A nanobody against a Marinobacterium anti-anti-sigma factor: stepwise replacements at the modelled interface

The target is an anti-anti-sigma factor from Marinobacterium, and the sequence shown may be one domain of it. Proteins of this family help control transcription by binding anti-sigma factors. The binder is a nanobody, a single antibody domain that meets its target mainly through three loops, CDR1 to CDR3. All structures and binding outcomes here come from computation; none was measured.

Target sequence: MGLEIKQDNTTAFVGVQDEMTIYTVALHWDQLSPLLAQVKAMELDLSAVTEIDSAGVQLLLALKQESTRLHNRFELCRPNDGVVELLQLLRLEQALPVAAGVSGQEAVCNG
Starting nanobody: EVQLVESGGGLVQAGGSLRLSCVASGITLGGNANAWYRQPPGNERDWVATIFEDKTEYADSVKGRFTVSRDNAKNTLYLQMNSLEPEDTATYYCWDVLHNIWGQGTLVTVSS

Modelled complex:
Amino acid sequence: MGLEIKQDNTTAFVGVQDEMTIYTVALHWDQLSPLLAQVKAMELDLSAVTEIDSAGVQLLLALKQESTRLHNRFELCRPNDGVVELLQLLRLEQALPVAAGVSGQEAVCNG
Amino acid sequence: EVQLVESGGGLVQAGGSLRLSCVASGITLGGNANAWYRQPPGNERDWVATIFEDKTEYADSVKGRFTVSRDNAKNTLYLQMNSLEPEDTATYYCWDVLHNIWGQGTLVTVSS
Repeated sequence: MGLEIKQDNTTAFVGVQDEMTIYTVALHWDQLSPLLAQVKAMELDLSAVTEIDSAGVQLLLALKQESTRLHNRFELCRPNDGVVELLQLLRLEQALPVAAGVSGQEAVCNG
Repeated sequence: EVQLVESGGGLVQAGGSLRLSCVASGITLGGNANAWYRQPPGNERDWVATIFEDKTEYADSVKGRFTVSRDNAKNTLYLQMNSLEPEDTATYYCWDVLHNIWGQGTLVTVSS
């Protein structure tokens, strides 16, 4: 079990506790995409991600696109150093804005 | 127009083989994670296989029987299905993860 999921009527709060790689992308999609249809917002906590590769980043983009299609709010929270470094390497900070606890245009998730 | 189009489905006897193709237009598959899913009649869609770069991964139910591959020059994803069983009967879909684009599906029916 790699995802920690809590939800109320409007928001799913998801913590990723495993890797985000080719080995997990389908499992994560299968668990999270139906949840997007049940809520109005998803907040994805990336602080406990154990490893990430560019397939994992592709999943984040797919989840964001699906959330946009459903008119839902989708937020990435508390990325650890590995996640931040990969997003910077791929030049995706604006496409996948991550709350940094600093004022800006993106909402800050609950920790 | 961005499309993924599956083909190669059909009726086959148990123990037989089929190769499915998924041709992409409007996007390039190379560099992306791509997957095959299937939806048995009256059931939820199930993951089958994923390919990314030189790595592949398979659902336990198809390991050793199915092989996913990609030909970047033809912009085509393949699923080679051997030793087919009636439980493999489903509509098979391809998925490009990066663009979150799905094909329309191709039906595979395996008779006993």

Numbering runs sequentially along each chain as shown. In the starting model, CDR2 covers the target's Ile22 and Tyr23 loop: Thr50, Phe52 and Lys55 lie against Ile22, Phe52 also reaches Ser54 and Ala55, and Glu57 rests on Tyr23. In CDR1, the backbones of Gly31 and Ala33 hydrogen-bond to target Gln58. CDR3 lies along the target's helical surface, with Trp95 and Asn100 against Trp29, Val97 on Val25 and Gln58, and Leu98 on Gln58. Asn100 also touches Ala62 and hydrogen-bonds to Glu66, while the His99 backbone hydrogen-bonds to Gln65. From the framework, Tyr37 hydrogen-bonds to Asp30, Trp47 covers Ala26 and Trp102 meets Trp29. Each step below is compared with the working design, meaning the best one so far.

The first step is p.Glu57Ala, in CDR2. Owing to this replacement, the complex is predicted to strengthen by a large margin. Glu57 lies against target Tyr23, and the smaller alanine keeps that contact. A likely reason is that an uncharged side chain suits the aromatic surface better than a carboxylate does. Ala57 is carried forward.

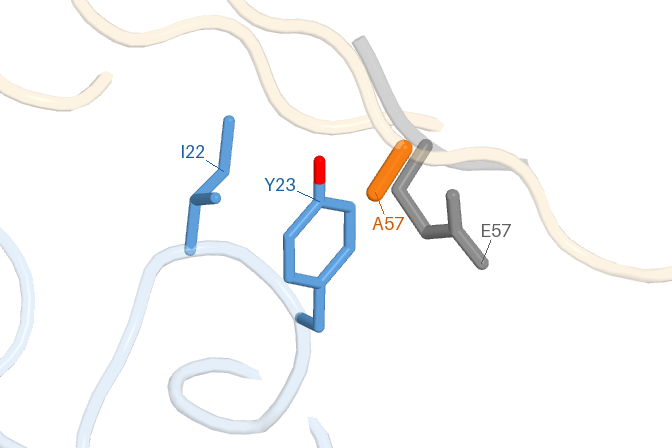
Close-up of p.Glu57Ala, with the old side chain in gray, the new one in orange and target residues Ile22 and Tyr23 in blue. In every panel, a dashed line is a polar contact in that particular model; the description keeps to bonds found in a majority of the models.

The next step is p.Leu98Ile, in CDR3. Our calculations indicate that it strongly disfavors complex formation with the target. In the working design, Leu98 nestles against target Gln58 and Leu61; with isoleucine, the model no longer settles on a reliable placement. Isoleucine is just as hydrophobic but branches closer to the backbone, so shape is probably what matters. Leu98 stays.

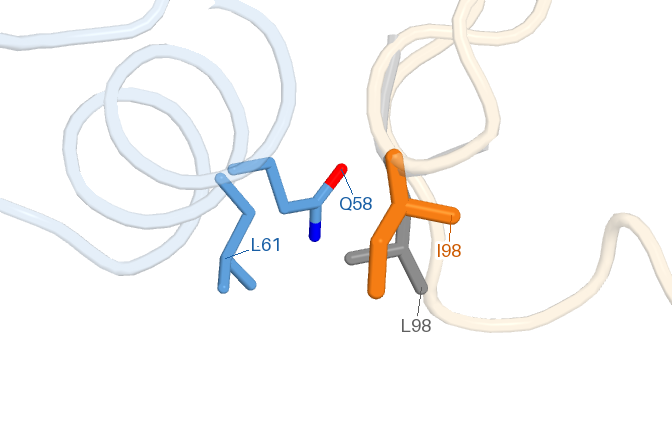
Close-up of p.Leu98Ile laid onto the earlier design's pose, with target residues Gln58 and Leu61.

In CDR1, the following step is p.Ala33Ser. The replacement appears strongly detrimental to predicted binding. Ala33 touches target Ala55, and its backbone hydrogen-bonds to Gln58; the serine variant has no dependable modelled pose. The added hydroxyl may be poorly accommodated beside a nonpolar alanine. Ala33 is kept.

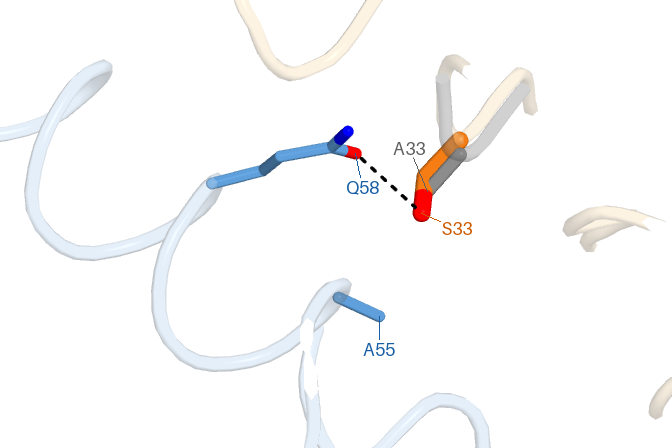
Close-up of p.Ala33Ser, with target residues Ala55 and Gln58.

A paired step combines p.Phe52Gln in CDR2 with p.Val97Tyr in CDR3. For the binder in complex with the target, the double variant is predicted to be a strongly affinity-reducing change. Phe52 covers target Ile22, Ser54 and Ala55, while Val97 rests on Gln58, and neither new side chain is placed with confidence. Glutamine gives up an aromatic, hydrophobic surface, which may contribute, but the pair cannot be separated. Both original residues remain.

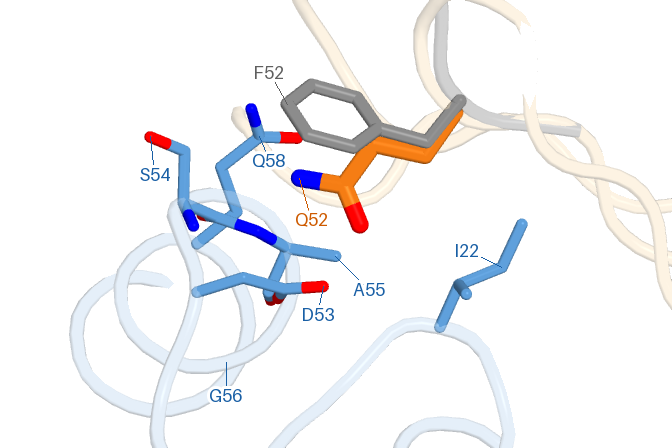
Close-up of p.Phe52Gln laid onto the earlier design's pose, with target residues Ile22, Ser54, Ala55 and Gln58 among those drawn.

Another pair follows: p.Phe52Tyr and p.Leu98Val. The predicted affinity of this variant, set against the working design, comes out far behind. Tyr52 keeps the contacts of Phe52 with target Ile22, Ser54 and Ala55 and gains a hydrogen bond to Ser54. Val98 still meets Gln58 and Leu61. The contacts therefore do not explain the loss, and an added hydrogen bond is no guarantee of a better complex. The working design is unchanged.

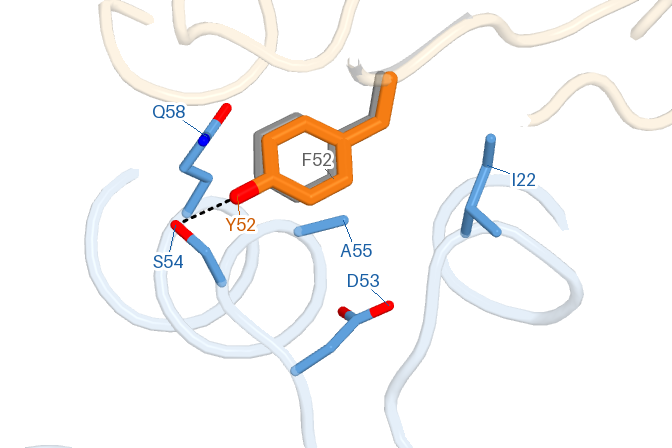
Close-up of p.Phe52Tyr, with target residues Ile22, Ser54, Ala55 and Gln58 among those drawn.

The next pair, p.Val97Ile and p.Asn100Glu, lies wholly within CDR3. Owing to these replacements, the complex is predicted to weaken greatly. Val97 touches target Gln58 and Asn100 lies against Trp29, but the variant's model gives no trustworthy position for either new side chain. Glutamate brings a negative charge to an aromatic neighbor, a plausible cost, though the larger Ile97 may share the blame. Neither replacement is retained.

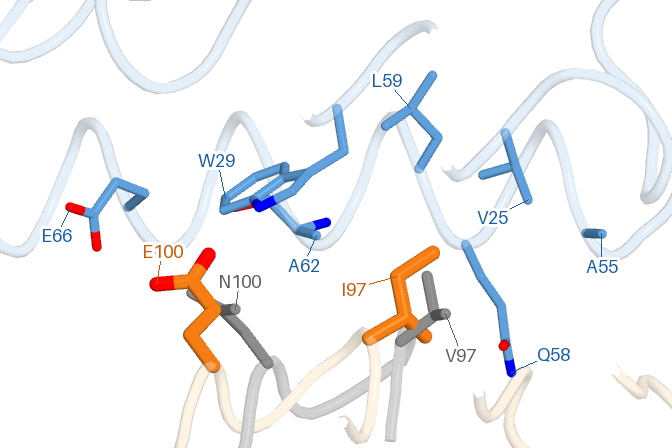
Close-up of p.Val97Ile and p.Asn100Glu, with target residues Trp29, Gln58 and Ala62 among those drawn.

The step after that joins p.Ala57Asn in CDR2 to p.Asn100Ala in CDR3. Our calculations indicate that the pair strongly disfavors complex formation with the target. Ala57 sits on target Tyr23 and Asn100 on Trp29; both contacts become uncertain in the variant. Asparagine returns polarity at position 57, while alanine removes bulk and hydrogen-bonding ability at position 100. Either could contribute, and the step does not say which. The working design keeps Ala57 and Asn100.

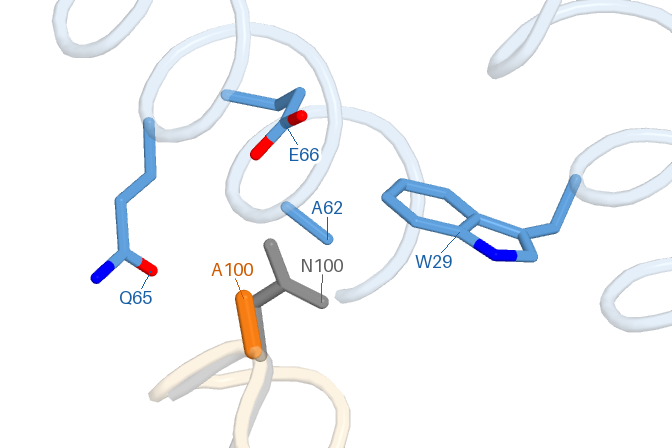
Close-up of p.Asn100Ala laid onto the earlier design's pose, with target residues Trp29, Ala62, Gln65 and Glu66.

Next come p.Gly30Ser in CDR1 and p.His99Asn in CDR3. Together they appear beneficial to predicted binding, by a clear margin. Residue 30 has no lasting contact with the target before or after. At position 99, the hydrogen bond to target Gln65 comes from the binder's backbone, and it persists with asparagine. The listed contacts thus give no reason for the gain, and the credit cannot be divided. Ser30 and Asn99 both enter the working design.

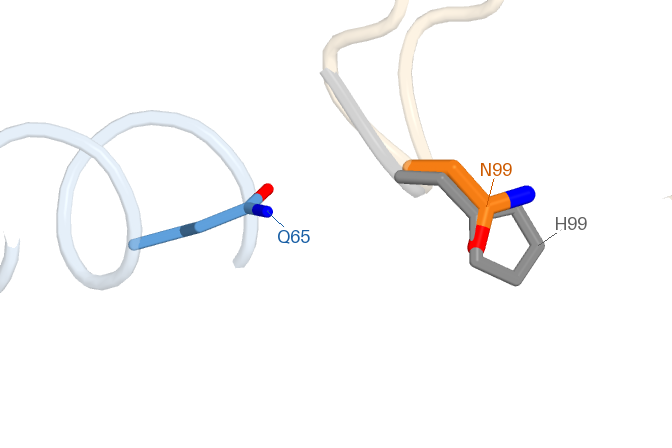
Close-up of p.His99Asn, with target residue Gln65.

The following step pairs p.Asn32His in CDR1 with p.Ile51Arg in CDR2. For the binder in complex with the target, this variant is predicted to be a strongly affinity-reducing change. Residue 32 only grazes target Gln58, as asparagine or as histidine. Ile51 makes slight contact with Ile22, which arginine loses, although Ala57 now reaches Ile22. Exchanging a hydrophobic side chain for a charged one near Ile22 is a plausible cause, but the pair leaves this unproven. Asn32 and Ile51 stay.

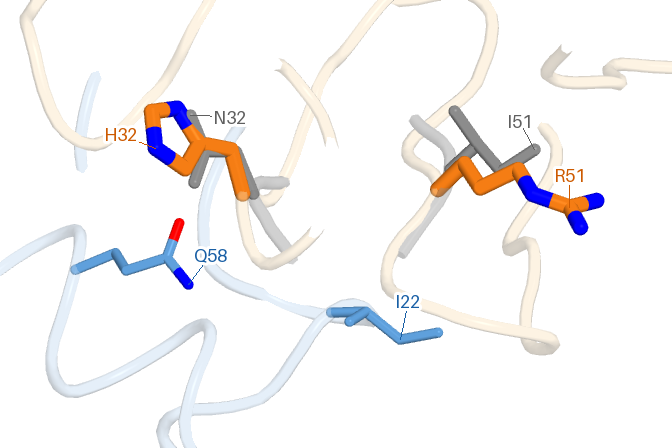
Close-up of p.Asn32His and p.Ile51Arg, with target residues Ile22 and Gln58.

Then come p.Ala33Ile in CDR1 and p.Leu98Ala in CDR3. The predicted affinity of the double variant, set against the working design, comes out far behind. The Ala33 backbone hydrogen-bonds to target Gln58, and Leu98 fills space against Gln58 and Leu61; the variant's model secures neither arrangement. Alanine at position 98 surrenders much of leucine's hydrophobic bulk, a likely cost, while the effect of Ile33 remains unresolved. Both replacements are dropped.

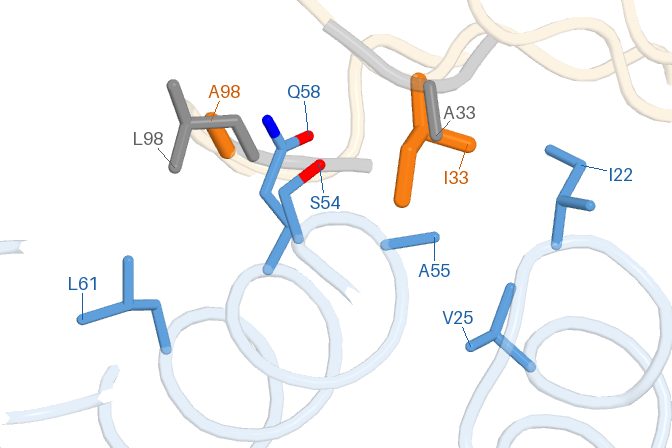
Close-up of p.Ala33Ile and p.Leu98Ala, with target residues Ala55, Gln58 and Leu61 among those drawn.

In CDR2, the next step is p.Thr50Glu. Owing to this single replacement, the complex is predicted to weaken greatly. Thr50 rests against target Ile22, and glutamate has no reliable placement there. A negative charge beside a hydrophobic side chain is probably unfavorable. Thr50 is retained.

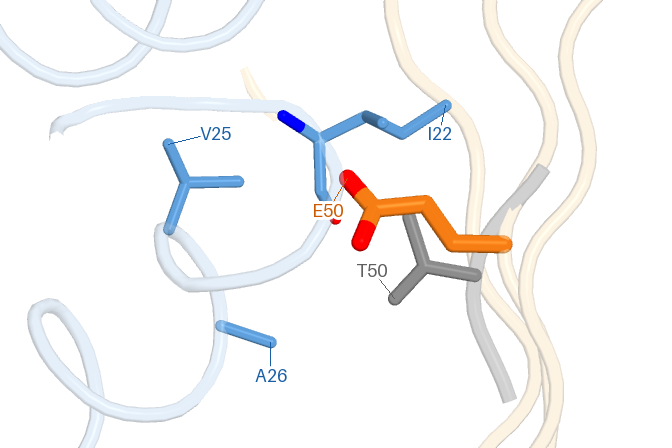
Close-up of p.Thr50Glu, with target residues Ile22, Val25 and Ala26.

The step that follows is p.Leu98Val, now without a partner. Our calculations indicate that it disfavors complex formation with the target, plainly but not drastically. Valine still meets target Gln58 and Leu61, so the listed contacts do not register the loss. Its shorter side chain may simply fill the site less well. Leu98 remains.

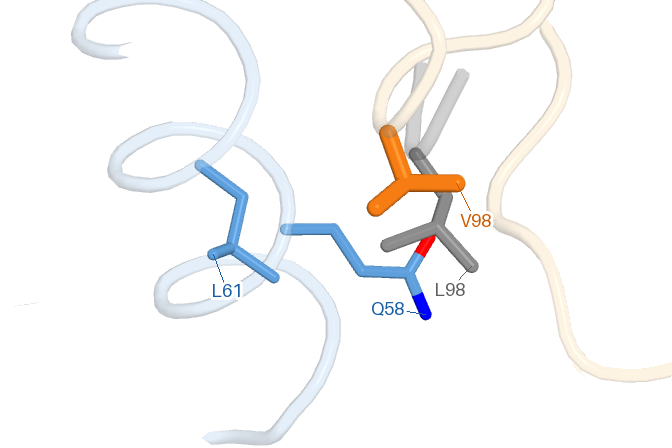
Close-up of p.Leu98Val, with target residues Gln58 and Leu61.

Position 33 returns with p.Ala33Val. The replacement appears beneficial to predicted binding, by a clear margin. Valine lies against target Ala55 and Gln58 while its backbone keeps the hydrogen bond to Gln58. Elsewhere, Leu98 loses its contact with Leu61, and the Asn99 backbone loses its bond to Gln65. The extra hydrophobic surface in CDR1 probably outweighs those losses. Val33 is carried forward.

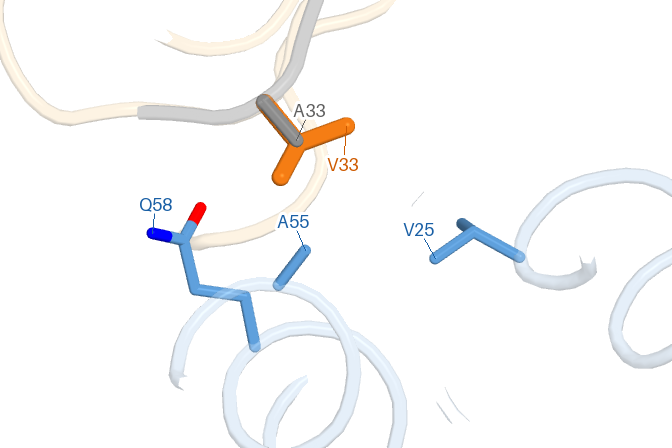
Close-up of p.Ala33Val, with target residues Val25, Ala55 and Gln58.

The next pair is p.Asn32Tyr in CDR1 and p.Asn100Lys in CDR3. For the binder in complex with the target, it is predicted to be a strongly affinity-reducing change. Asn32 has only marginal contact with target Gln58, whereas Asn100 now lies against Ala62; the model places neither new residue dependably. Lysine's charge and length may suit the nonpolar Ala62 poorly, but the larger Tyr32 could also contribute. Both asparagines stay.

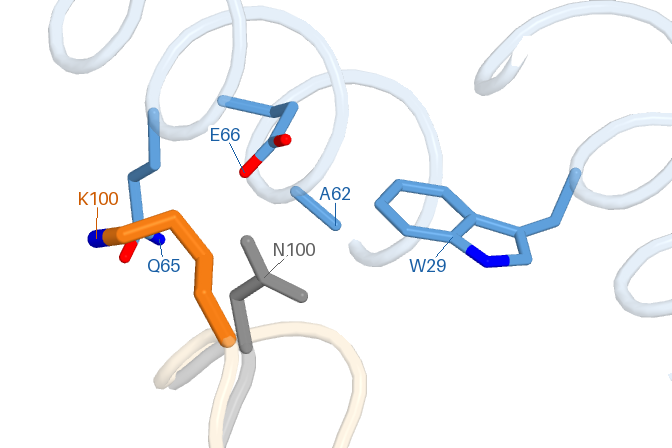
Close-up of p.Asn100Lys laid onto the earlier design's pose, with target residues Trp29, Ala62, Gln65 and Glu66.

Another pair comprises p.Asn32Ser and p.Leu98Ile. Its predicted affinity, set against the working design, comes out far behind. Asn32 skims target Gln58, while Leu98 rests on Gln58 and its backbone hydrogen-bonds to Gln65. Neither replacement has a well-defined pose. Since isoleucine alone at position 98 was also predicted to be very costly, it may account for much of this result; the part played by Ser32 is unknown. The working design stands.

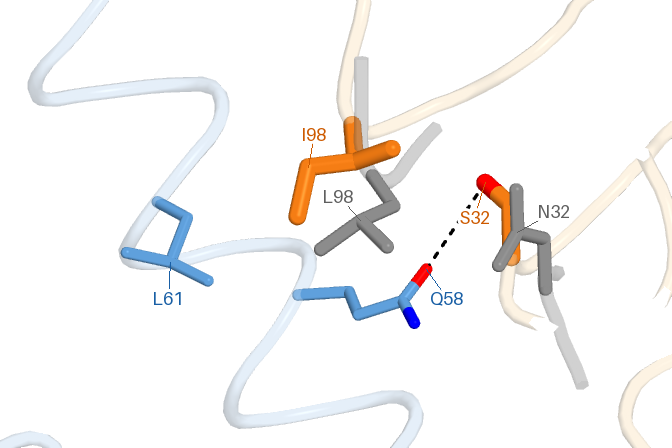
Close-up of p.Asn32Ser and p.Leu98Ile, with target residues Gln58 and Leu61.

The next step is p.Thr50Phe, in CDR2. Owing to this replacement, the complex is predicted to weaken greatly. Thr50 again starts against target Ile22, and phenylalanine cannot be positioned there with confidence. Because this side chain is hydrophobic, charge cannot be the cause; its size is the likelier problem. Thr50 stays.

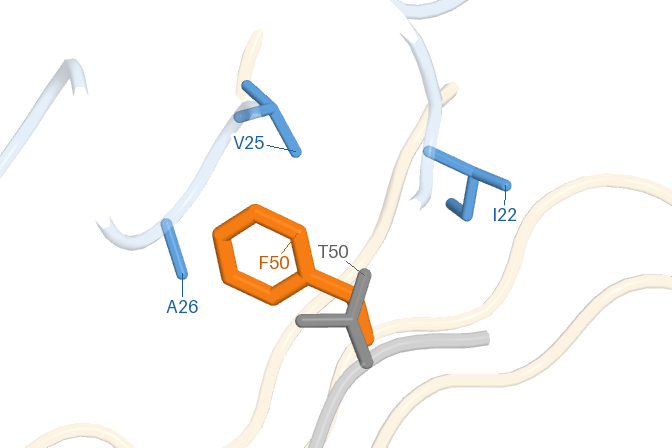
Close-up of p.Thr50Phe, with target residues Ile22, Val25 and Ala26.

A further pair joins p.Asn32His in CDR1 to p.Trp95Lys in CDR3. Our calculations indicate that it favors complex formation with the target, by a clear margin. Trp95 lies against target Trp29; Lys95 instead forms a salt bridge with Asp30. The whole pose shifts: Trp47 reaches Leu27, Phe52 reaches Gln58 and Ala57 reaches Ile22, while the Gly31 and Val33 backbones lose their bonds to Gln58 and Val33 leaves Ala55. His32 has no lasting contact. The opposite charges of Lys95 and Asp30 offer a plausible reason for the gain, though the pair is not separated. Both replacements are carried forward.

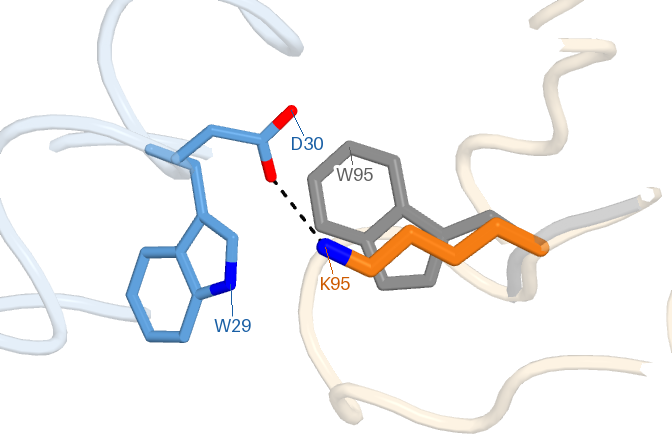
Close-up of p.Trp95Lys, with the old binder laid onto the new pose and target residues Trp29 and Asp30.

Next, p.Ala57Leu in CDR2 is combined with p.Asn100Glu in CDR3. The pair appears strongly detrimental to predicted binding. Ala57 touches target Ile22 and Tyr23, and Asn100 both hydrogen-bonds to Trp29 and lies against it. The variant's model supports none of this with confidence. Leucine may be too large for the place alanine occupies, and glutamate adds charge beside Trp29; their shares are unknown. Ala57 and Asn100 are kept.

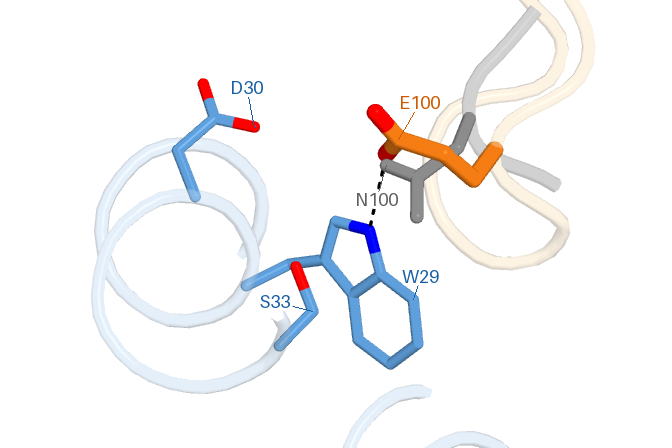
Close-up of p.Asn100Glu, with target residues Trp29, Asp30 and Ser33.

The step after this is p.Tyr58Glu, at the end of CDR2. For the binder in complex with the target, it is predicted to be an affinity-neutral change. Tyrosine and glutamate alike make only a glancing contact with target Tyr23, so little at the interface depends on this side chain. With no gain to carry forward, Tyr58 stays.

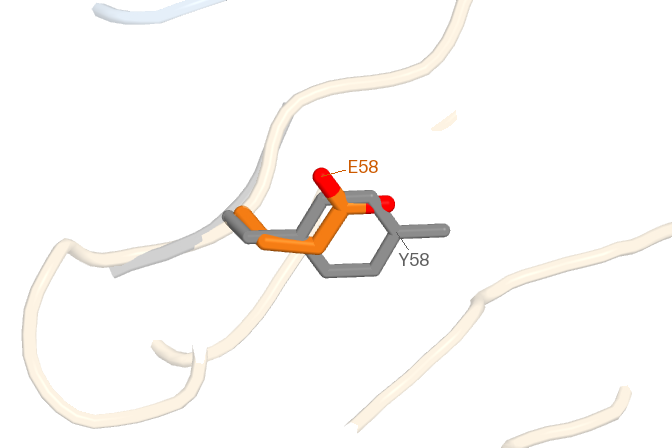
Close-up of p.Tyr58Glu, where no target residue is close enough to be drawn.

The best design overall is therefore the one that entered this comparison, carrying p.Glu57Ala, p.Gly30Ser, p.His99Asn, p.Ala33Val, p.Asn32His and p.Trp95Lys. It is predicted to bind far better than the starting nanobody, and its modelled interface is confident.

Best design: EVQLVESGGGLVQAGGSLRLSCVASGITLSGHVNAWYRQPPGNERDWVATIFEDKTAYADSVKGRFTVSRDNAKNTLYLQMNSLEPEDTATYYCKDVLNNIWGQGTLVTVSS

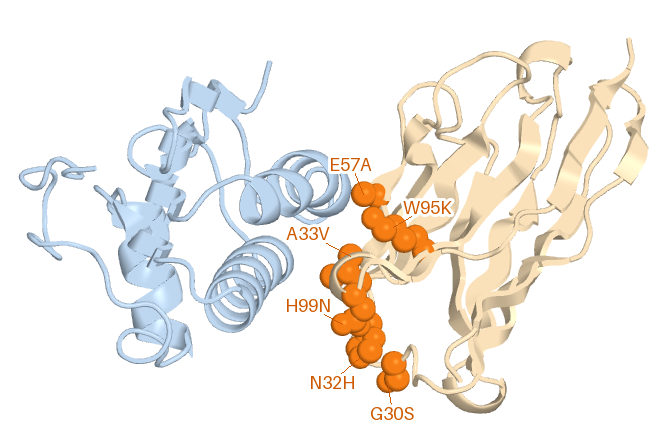
The whole final complex, with the target in pale blue, the binder in pale orange and the side chains that differ from the start as orange spheres.

Taken together, the predictions favor a binder that presents a mostly hydrophobic, closely fitted surface to this target, with charge placed where it has a partner. In CDR2, small side chains suit positions 50 and 57 beside Ile22 and Tyr23: threonine outperforms both glutamate and phenylalanine at position 50, and alanine outperforms glutamate at position 57. Asparagine and leucine at position 57 also accompany losses, but only in pairs. Phe52 is best kept, with the caution that its replacements were never isolated.

In CDR3, leucine is the favored residue at position 98, where it lies against Trp29, Gln58 and Ala62 in the final model. Isoleucine and valine each lose ground alone, so a similar hydrophobic side chain is not an adequate substitute. Asn100 is worth keeping for its contacts with Trp29; glutamate, alanine and lysine all appear in losing variants, though always with a partner. Val97 likewise merits caution. Lysine at position 95 can pair with Asp30, which Tyr37 also engages, but its benefit is not separated from that of His32.

In CDR1, valine is favored over alanine at position 33, and serine is disfavored. Contact lists remain an incomplete guide: some variants lose predicted affinity with every listed contact intact, and the gain from Ser30 and Asn99 has no visible explanation. The predictions advise against unpaired charge beside Ile22 and against bulk at position 50, while position 58 appears tolerant.